# Minibinder replacements at the surface of Acb1

The target is the anti-CBASS protein Acb1 from Hyphomicrobiales, or possibly one domain of it. The binder is an 80-residue miniprotein.

Target sequence: MFVSRSLLNPDDLLGWAQGEGFQRPIRASALHVTIALSREPLPWREIPACDGHLSVPRGRRRLVHQFGGVAVLIFGCRKLRQRHAQFRRHGAKWEHPTYQPHVAFAIDDDRDLSLVRPYAGPLLFGPEAFKEPFESYCRPLSAADFHS

Starting binder sequence: NDDDDDDEEDEGETDEQGLIKSYAGIFKDMILDFKELLKIFKKDPKNTLGQIISFIKYFLQMLKDFFKNLRKRLEARRAQ

In silico complex, binder last:
Amino acid sequence: MFVSRSLLNPDDLLGWAQGEGFQRPIRASALHVTIALSREPLPWREIPACDGHLSVPRGRRRLVHQFGGVAVLIFGCRKLRQRHAQFRRHGAKWEHPTYQPHVAFAIDDDRDLSLVRPYAGPLLFGPEAFKEPFESYCRPLSAADFHS
Amino acid sequence: NDDDDDDEEDEGETDEQGLIKSYAGIFKDMILDFKELLKIFKKDPKNTLGQIISFIKYFLQMLKDFFKNLRKRLEARRAQ
């Protein structure tokens, strides 16, 4: 199972990324936040999808980091962490030791990200989408996949 | 030097202070996740040891990145 929310204002994030010199942006329609992933079957039908939007207000408490060959924006959102925990309580197997909400926004170009100031604008997310978990979506990017 | 415009009083937060607060939030969340991982480890240590090791490695890497990024921001401030 793969649960995500699409980013509804991708041009804001990608505009910031262009201004910071990221040369290989991820396509706007693919920008999203992952909420849950489980390779094992679970009764996800008993966990109704949230059909509303989720607005993360502007903020400076974010980081730009590199995960598995991509650049990501790590941000804080208590609602996302609580929703992730709800899926975990219903049996979702999260394969990583921690959950950090993030949006992958560019292919990694080996640049030093130490001085990049994170996108501080709002992050507007659409409704939850539940995808077939057992074929092509079993391995989204995560913190445990980023070892170098 | 006119002394009327103290930039540190307008926002009160430097780039370094913002970085510290960003990492503090992340480490707080990681510690909460580690507490949950320890509960799972207590019940099923054989299948969870790998995640404990991965957490420790990831935590140390994040700490290393924090100090590197902090140092670079302090150096950039000195250059201004």
């Amino acid at each position: 199972m793969f649960v995500s929310r699409s980013l509804l204002n991708p041009d804001d994030l990608l505009g910031w990324a262009q201004g910071e010199g990221f040369q290989r942006p991820i396509r706007a329609s693919a920008l999203h936040v992952t909420i849950a992933l489980s390779r094992e079957p679970l009764p996800w039908r008993e966990i109704p999808a949230c059909d509303g939007h989720l607005s993360v207000p502007r903020g400076r408490r974010r980081l730009v980091h590199q995960f598995g060959g991509v650049a990501v924006l790590i941000f804080g959102c208590r609602k996302l962490r609580q929703r992730h925990a709800q899926f975990r309580r219903h049996g979702a197997k999260w394969e990583h030791p921690t959950y950090q909400p993030h949006v992958a926004f560019a292919i990694d170009d080996d640049r030093d990200l130490s001085l990049v100031r994170p996108y501080a604008g709002p992050l507007l997310f659409g409704p939850e989408a539940f995808k077939e978990p057992f074929e092509s979506y079993c391995r989204p990017l995560s913190a445990a996949d980023f070892h170098s | 030097n006119d002394d009327d415009d103290d930039d540190e009083e307008d926002e009160g937060e430097t780039d370094e202070q913002g970085l510290i607060k960003s990492y503090a939030g992340i480490f707080k969340d990681m510690i909460l996740d580690f507490k949950e991982l320890l509960k799972i480890f207590k019940k099923d240590p054989k299948n969870t040891l790998g995640q404990i090791i991965s957490f420790i490695k990831y935590f140390l890497q994040m700490l290393k990145d924090f100090f590197k990024n902090l140092r670079k921001r302090l150096e950039a401030r000195r250059a201004q």

The target site comprises an arginine-rich stretch around Arg60 and Arg61, a strand bearing Leu63 and His65, the helical residue Arg81, and loops around Pro97 and Ser114. Binder helices 2 and 3 lie across it. All structures and binding effects here are a model's predictions, presumably reasonable but not measured.

Each variant is compared with the parent, the best design up to that point. Replacements are always in the binder.

## Contacts along helices 2 and 3

In E11N+D15A+L32Y+M62V, the original Glu11 has no steady contact, Asp15 forms a salt bridge with target Arg117, Leu32 grazes target Arg81, and Met62 packs against target His65. The variant ranks far worse. Tyr32 rests on Arg81, but Asn11, Ala15 and Val62 make no lasting contact, and packing against target Arg61 disappears. These losses may outweigh the gain, though no single replacement can be blamed.

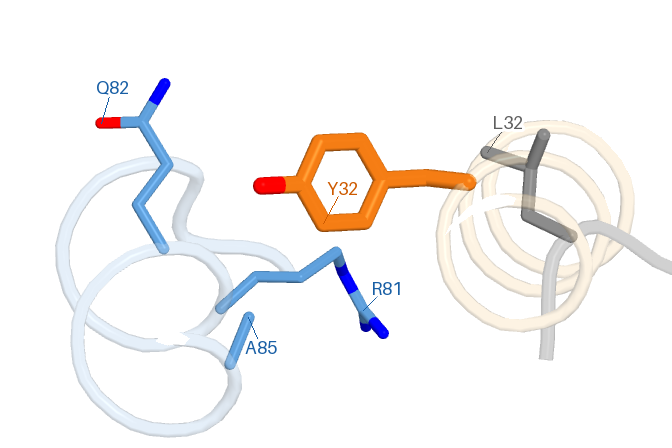
Binder replacement L32Y near target Arg81, Gln82 and Ala85, with the old side chain gray, the new one orange and target residues blue. The close-ups each come from a single predicted structure, whose polar contacts are dashed; only those that persist from model to model count as bonds in the text.

D29E+K68Y+K72E+R73L alters Asp29, which pairs with target Arg81, and three residues facing the target's Ser114 loop. There Lys68 makes marginal contact, Lys72 pairs with Asp112, and Arg73 hydrogen-bonds to the backbone of Ser114 and Val116. The calculation disfavors the set. Glu29 keeps its salt bridge and Tyr68 bonds to Asp112, but Glu72 puts a negative charge beside that aspartate and Leu73 cannot make the backbone bonds. Poorer polar complementarity is a plausible cause.

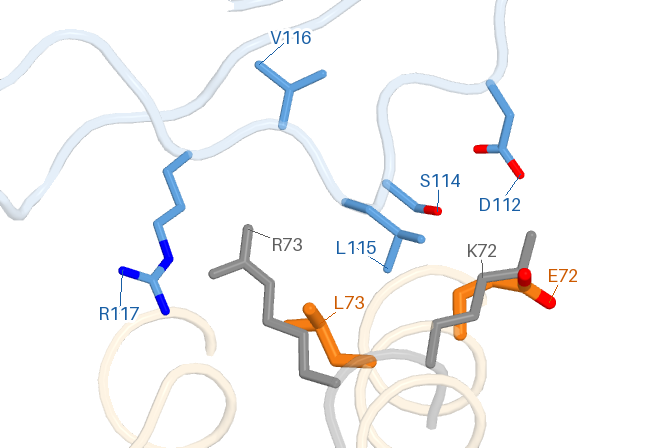
K72E+R73L beside target Asp112, Ser114, Leu115, Val116 and Arg117.

E13K+G18Q+I26V+Y58S replaces Glu13, paired with target Arg60 and Arg61; Gly18, close to Arg61; Ile26, on target Leu63 and Ile74; and Tyr58, on target Thr98, Gln100 and Ala143. The ranking is essentially unchanged, and the parent stays. Lys13 and Ser58 lose their contacts, and Val26 keeps only Leu63. A new hydrogen bond from Gln18 to the Arg60 backbone may compensate, or the lost contacts may contribute little.

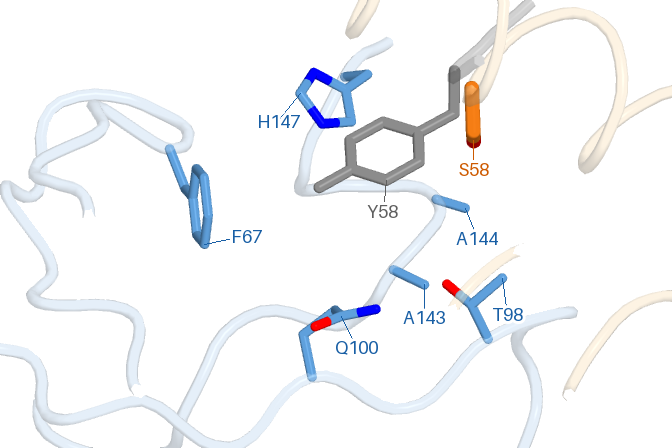
Y58S near target Phe67, Thr98, Gln100 and Ala143.

## Helix 3 and the N-terminal loop

D65T changes an aspartate in binder helix 3 that only brushes target His65. It is favored by the calculation and becomes the parent. Thr65 packs against the histidine, and binder Tyr23 now both packs against that ring and hydrogen-bonds to it. A neutral, partly nonpolar neighbor may help the tyrosine settle there.

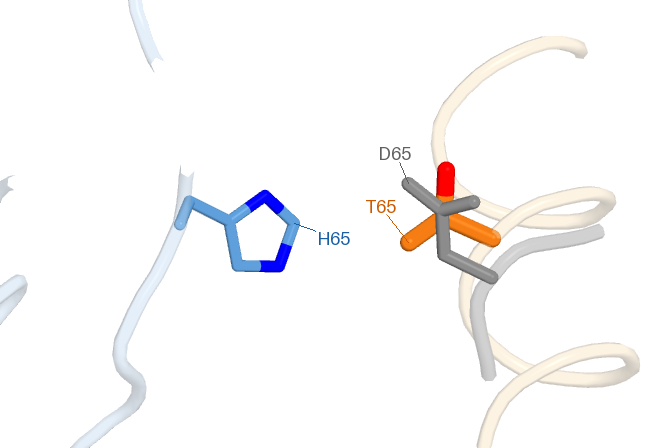
D65T next to target His65.

Y58S alone removes a ring that, in this parent, lies against target His96 and Gln100 and hydrogen-bonds to the latter. The variant ranks about level and is not kept. Ser58 merely skims target Pro97, so the tyrosine's contacts appear to add little at this stage.

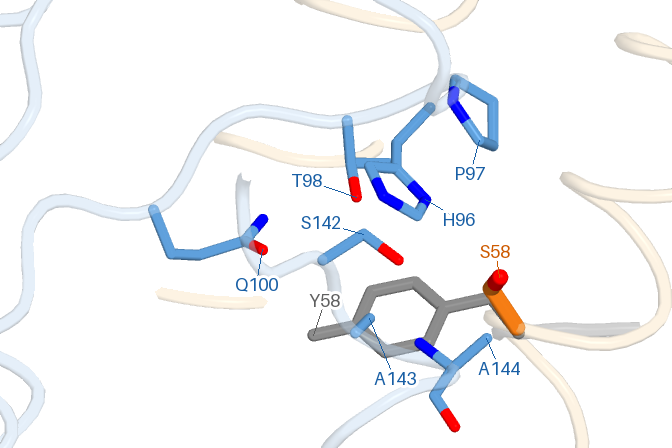
Y58S near target His96, Pro97, Thr98 and Gln100.

E9I replaces a loop glutamate that packs against target Arg60 and forms a salt bridge with it. The calculation shows no clear preference, leaving the parent in place. Ile9 retains the packing without the charge. Arginine has a long aliphatic stem, and covering it may be worth about as much as the ion pair.

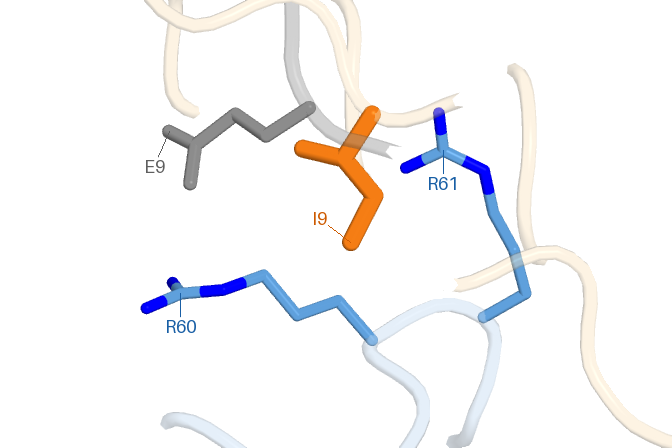
E9I beside target Arg60 and Arg61.

In M62I+K68F, the old Met62 rests on target His65, while Lys68 lies at the fringe of target Asp112 and Ser114. This pair ranks worse. Ile62 hardly reaches His65 or target Phe146, and Phe68 packs on Ser114 as binder Asn69 loses its hydrogen bond to that serine. Either the shorter, branched residue at 62 or the ring at 68 could be responsible.

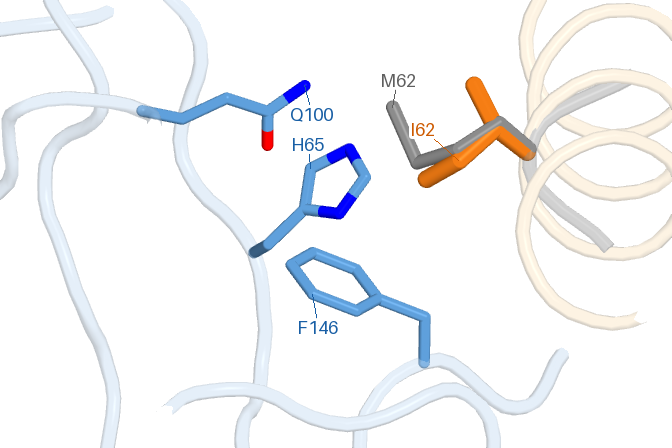
M62I near target His65, Gln100 and Phe146.

## Helix 2 and the arginine-rich edge

S22D+F55W changes Ser22, which packs against target Arg61 and Leu63, and Phe55, which covers target Pro97 and Thr98. The variant ranks better and is carried forward. The binder shifts its pose, and Asp22 forms a salt bridge with target Arg60 and hydrogen bonds to the backbone of target Arg61 and Arg62. Trp55 stays on Pro97. A carboxylate suits a basic segment with available backbone amides, although neither replacement is tested alone.

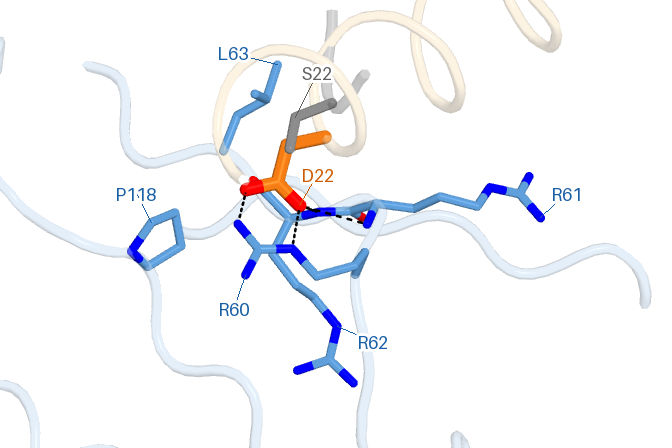
S22D beside target Arg60, Arg61, Arg62 and Leu63.

D29Q+D33E alters two aspartates of binder helix 2. Asp29 pairs with target Arg61 and Arg81, while Asp33 pairs with Arg81 and hydrogen-bonds to target Thr98 and the Tyr99 backbone. The calculation strongly disfavors the combination. Gln29 only packs on Arg81, and Glu33 keeps the hydrogen bonds but loses its salt bridge. Leaving these arginines without their acidic partners is the likely cost.

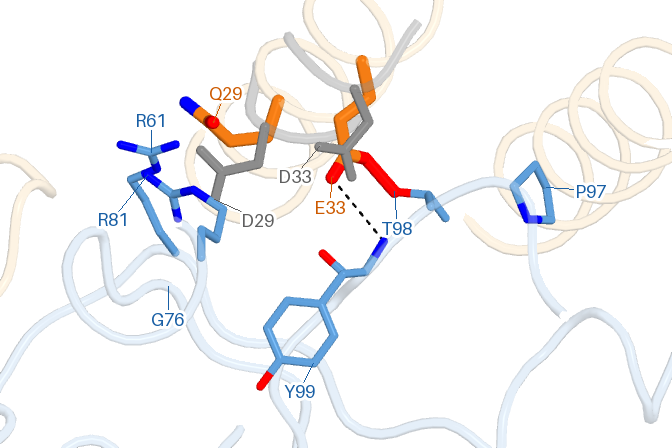
D29Q+D33E among target Arg61, Arg81, Thr98 and Tyr99.

K21G removes a side chain that makes only glancing contact with target Arg60. It ranks worse than the parent. Gly21 scarcely touches target Arg61, and neighboring Asp22 loses its bond to the target Arg62 backbone. Glycine tends to destabilize helices, so the effect may come from a looser helix 2 more than from direct contact.

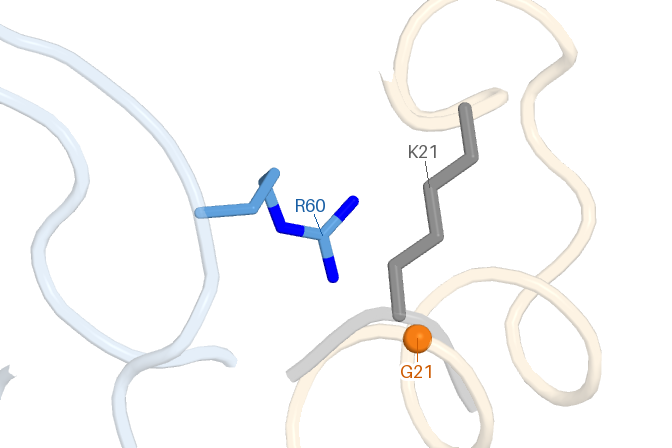
K21G near target Arg60.

Y23L replaces the tyrosine that packs on target Leu63 and hydrogen-bonds to target His65. A large drop in rank follows. Leu23 still meets Leu63 but cannot bond to the histidine, and binder Asp22 loses its hold on target Arg62. The tyrosine's reach and hydroxyl probably help position this part of the helix.

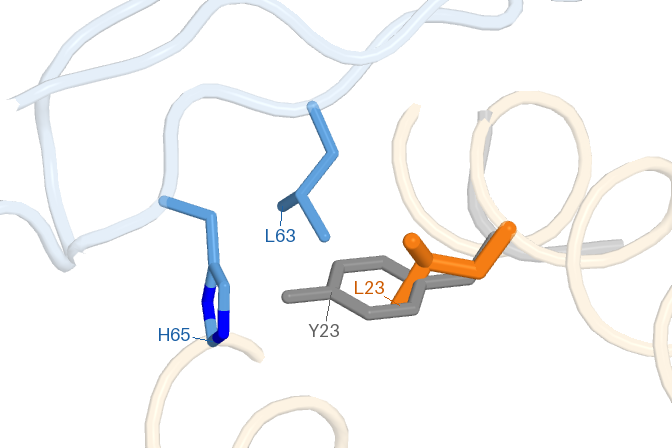
Y23L facing target Leu63 and His65.

E8V+E9I+L32K+S54A replaces two loop glutamates with no steady contacts in this parent, along with Leu32, at the edge of target Arg81, and Ser54, on target Pro97. The calculation favors this variant, which becomes the parent. Ile9 packs on target Gly59 and Arg60, Val8 grazes Arg60, and Lys32 and Ala54 contact what their predecessors did. Binder Asp7 gains a backbone hydrogen bond with Arg60 and a salt bridge with target Arg61. Docking of the N-terminal segment may explain the gain, but E9I alone was neutral in an earlier parent, and credit cannot be assigned.

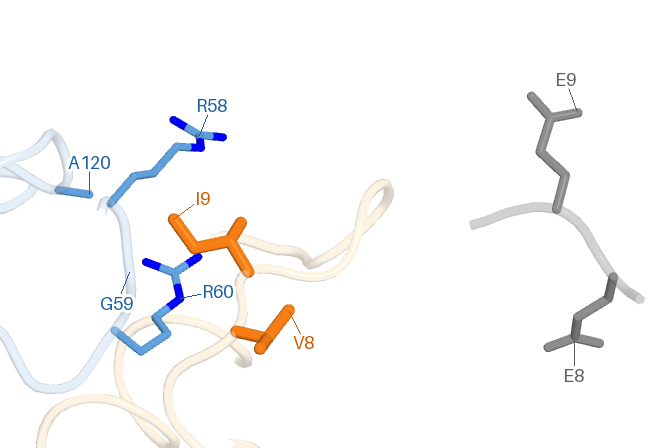
E8V+E9I near target Arg58, Gly59 and Arg60, with the old binder laid onto the new pose.

E13W+D22L+Y23F+K68L removes the salt bridge from Glu13 to target Arg60, the bonds from Asp22 to the target backbone, the Tyr23 hydroxyl that meets target His65, and the lightly contacting Lys68. The result ranks much worse. Leu22 and Phe23 offer only packing, Trp13 and Leu68 contribute little or no contact, and the pose shifts, releasing binder Asp7 and Ile9 from Arg60. Nonpolar bulk appears to be a poor substitute for these directional bonds taken together.

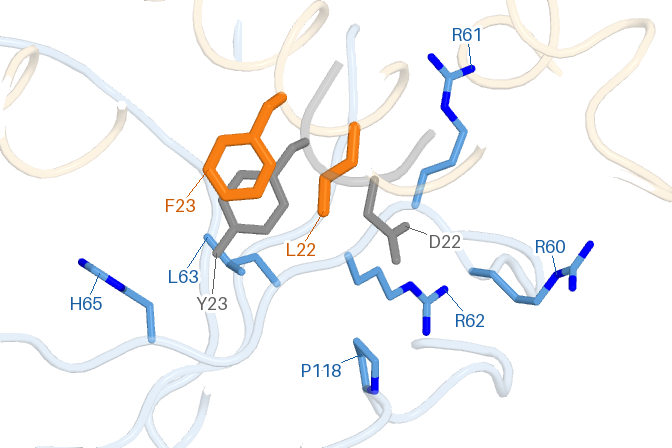
D22L+Y23F against target Arg60, Arg61, Arg62, Leu63 and His65.

## Around target Arg61 and Arg81

In D29R+N69H, the parent's Asp29 packs against target Arg61 and Arg81 and forms a salt bridge with the former, while Asn69 hydrogen-bonds to target Ser114. The variant is heavily disfavored. Arg29 finds hydrogen bonds to the Arg61 backbone and target Gln100, but brings positive charge close to Arg81. His69 only packs on Ser114, and binder Tyr23 loses its bond to target His65. Charge reversal between two arginines is a likely contributor.

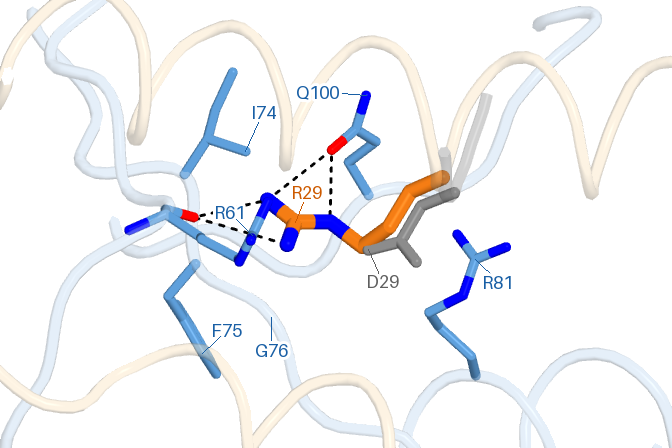
D29R among target Arg61, Gly76, Arg81 and Gln100.

D4N+D29E changes Asp4, which has no steady target contact, and lengthens the acid at 29 by one methylene. It ranks below the parent. Asn4 remains unengaged, and Glu29 preserves the salt bridge with target Arg61, but binder Gly25 loses its backbone hydrogen bond to that arginine. Both Glu29 variants are disfavored, suggesting that length matters as well as charge, though neither isolates the replacement.

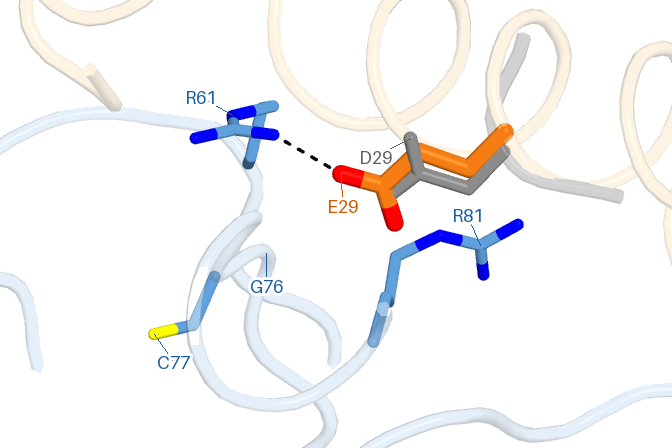
D29E near target Arg61, Gly76 and Arg81.

D29Y exchanges the same aspartate, with its salt bridge to target Arg61, for an aromatic residue. The ranking falls sharply. Tyr29 hydrogen-bonds to Arg61 and packs on target Gly76 and Arg81, but the ion pair and the Gly25 backbone bond are gone. This single replacement supports the inference that the position needs a compact negative charge.

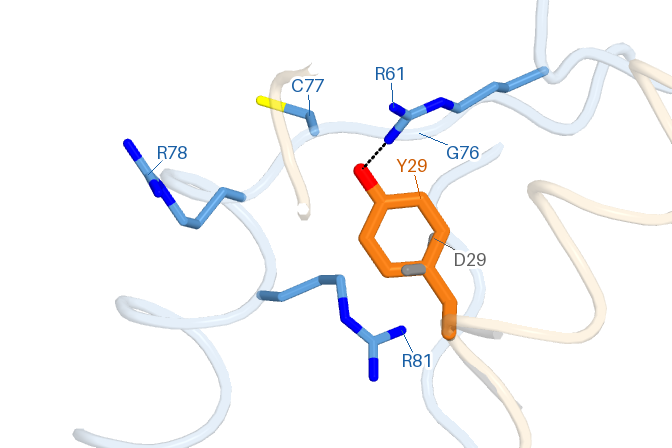
D29Y near target Arg61, Gly76, Arg78 and Arg81.

## The flanking loops and the central strand

E13D+N47G+W55F+N69D changes Glu13, paired with target Arg60; Asn47, with no steady contact; Trp55, on target Pro97; and Asn69, bonded to target Ser114. The variant ranks about the same and is not adopted. Asp13 and Gly47 have no steady partners, Phe55 covers Pro97 and target Thr98, and Asp69 keeps the serine bond. New salt bridges from binder Glu11 to target Arg58 and from binder Lys68 to target Asp112 may offset the lost one. Either ring seems acceptable at 55, which hints that S22D drove the earlier paired gain.

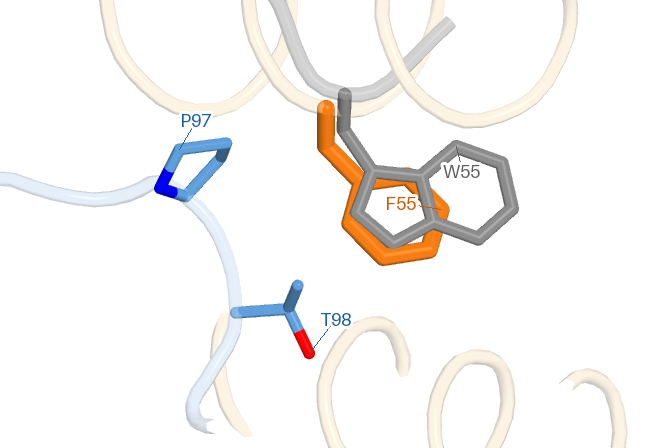
W55F over target Pro97 and Thr98.

K32H+Y58E+R73V+A76E replaces Lys32 and Ala76, which skirt target Arg81 and Leu115 respectively, and two more engaged residues. Tyr58 now packs among target Phe67, Thr98, Gln100, Ala143 and Phe146, and Arg73 bonds to the backbone of the target's Ser114 loop. The calculation prefers the parent. His32 stays peripheral, Glu58 bonds to target His96 and Thr98, and Glu76 packs on Leu115, but Val73 barely reaches the loop. The bond from binder Tyr23 to target His65 is also lost. Because Y58S was tolerated earlier, the loss of Arg73 or the added acids may matter more than the missing ring.

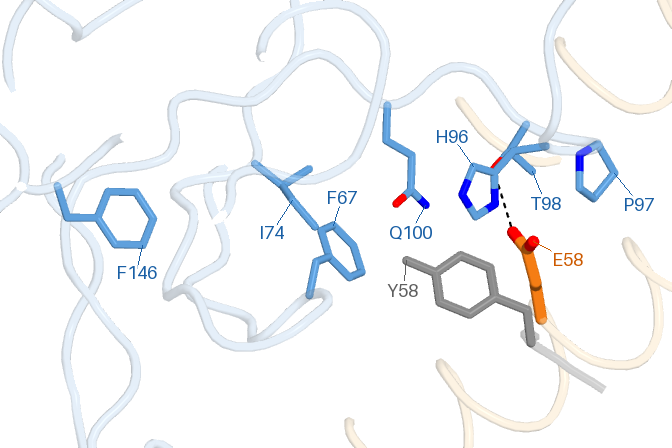
Y58E near target Phe67, His96, Pro97, Thr98, Gln100 and Phe146.

E13R+Y23R puts arginines in place of Glu13, the partner of target Arg60, and Tyr23, which meets target Leu63 and His65. The variant ranks far worse. The model cannot place it reliably on the target, so no new contacts can be read. Repulsion from the basic surface and loss of the tyrosine are both plausible, although lysine at 13 was tolerated in an earlier combination.

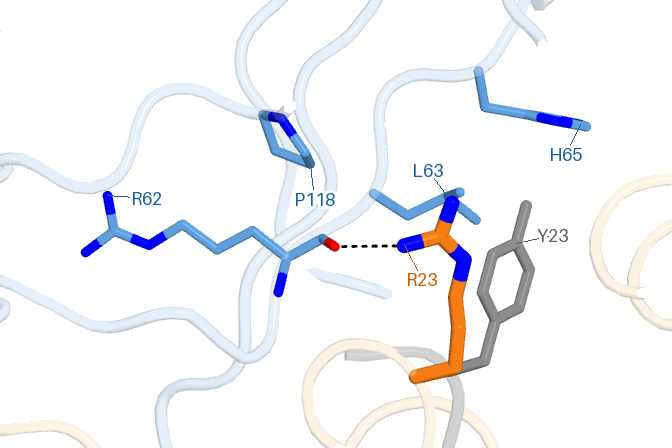
Y23R near target Arg62, Leu63 and His65.

## The resulting interface

The best design carries E8V+E9I+S22D+L32K+S54A+F55W+D65T. It ranks far better than the starting binder, and its interface is predicted with confidence.

Final binder sequence: NDDDDDDVIDEGETDEQGLIKDYAGIFKDMIKDFKELLKIFKKDPKNTLGQIIAWIKYFLQMLKTFFKNLRKRLEARRAQ

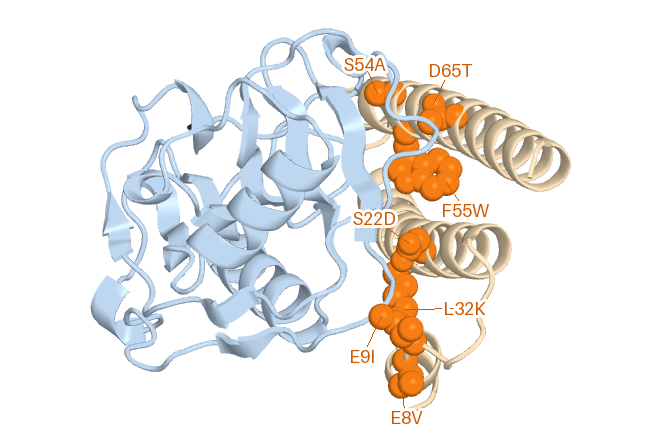
The final complex, with the target pale blue, the binder pale orange and side chains that differ from the start shown as orange spheres.

The predictions favor a binder that presents short acids to the target's arginine-rich edge. The evidence is strongest for binder Asp29, between target Arg61 and Arg81, where every variant carrying a replacement ranks worse. Binder Asp22, against the backbone of target Arg61 and Arg62, and Asp33, between target Arg81 and Thr98, extend this pattern, though they are tested only in combinations. Binder position 23 calls for tyrosine, which both packs on target Leu63 and bonds to target His65. Threonine is preferred to aspartate at nearby binder position 65, perhaps indirectly, since it has no steady contact of its own in the final model.

Less certainly, the predictions favor an N-terminal segment docked through Asp7 and Ile9, an unbranched methionine at 62, and Lys72 and Arg73 with a hydrogen-bonding residue at 69 facing the target's Ser114 loop. Binder position 55 accepts either aromatic ring tried against target Pro97, while 13 and 58 tolerate some change despite their contacts. The calculation argues against glycine at binder position 21, against longer, neutral or positive side chains at 29, and against giving up the polar bonds of helix 2 for nonpolar packing alone.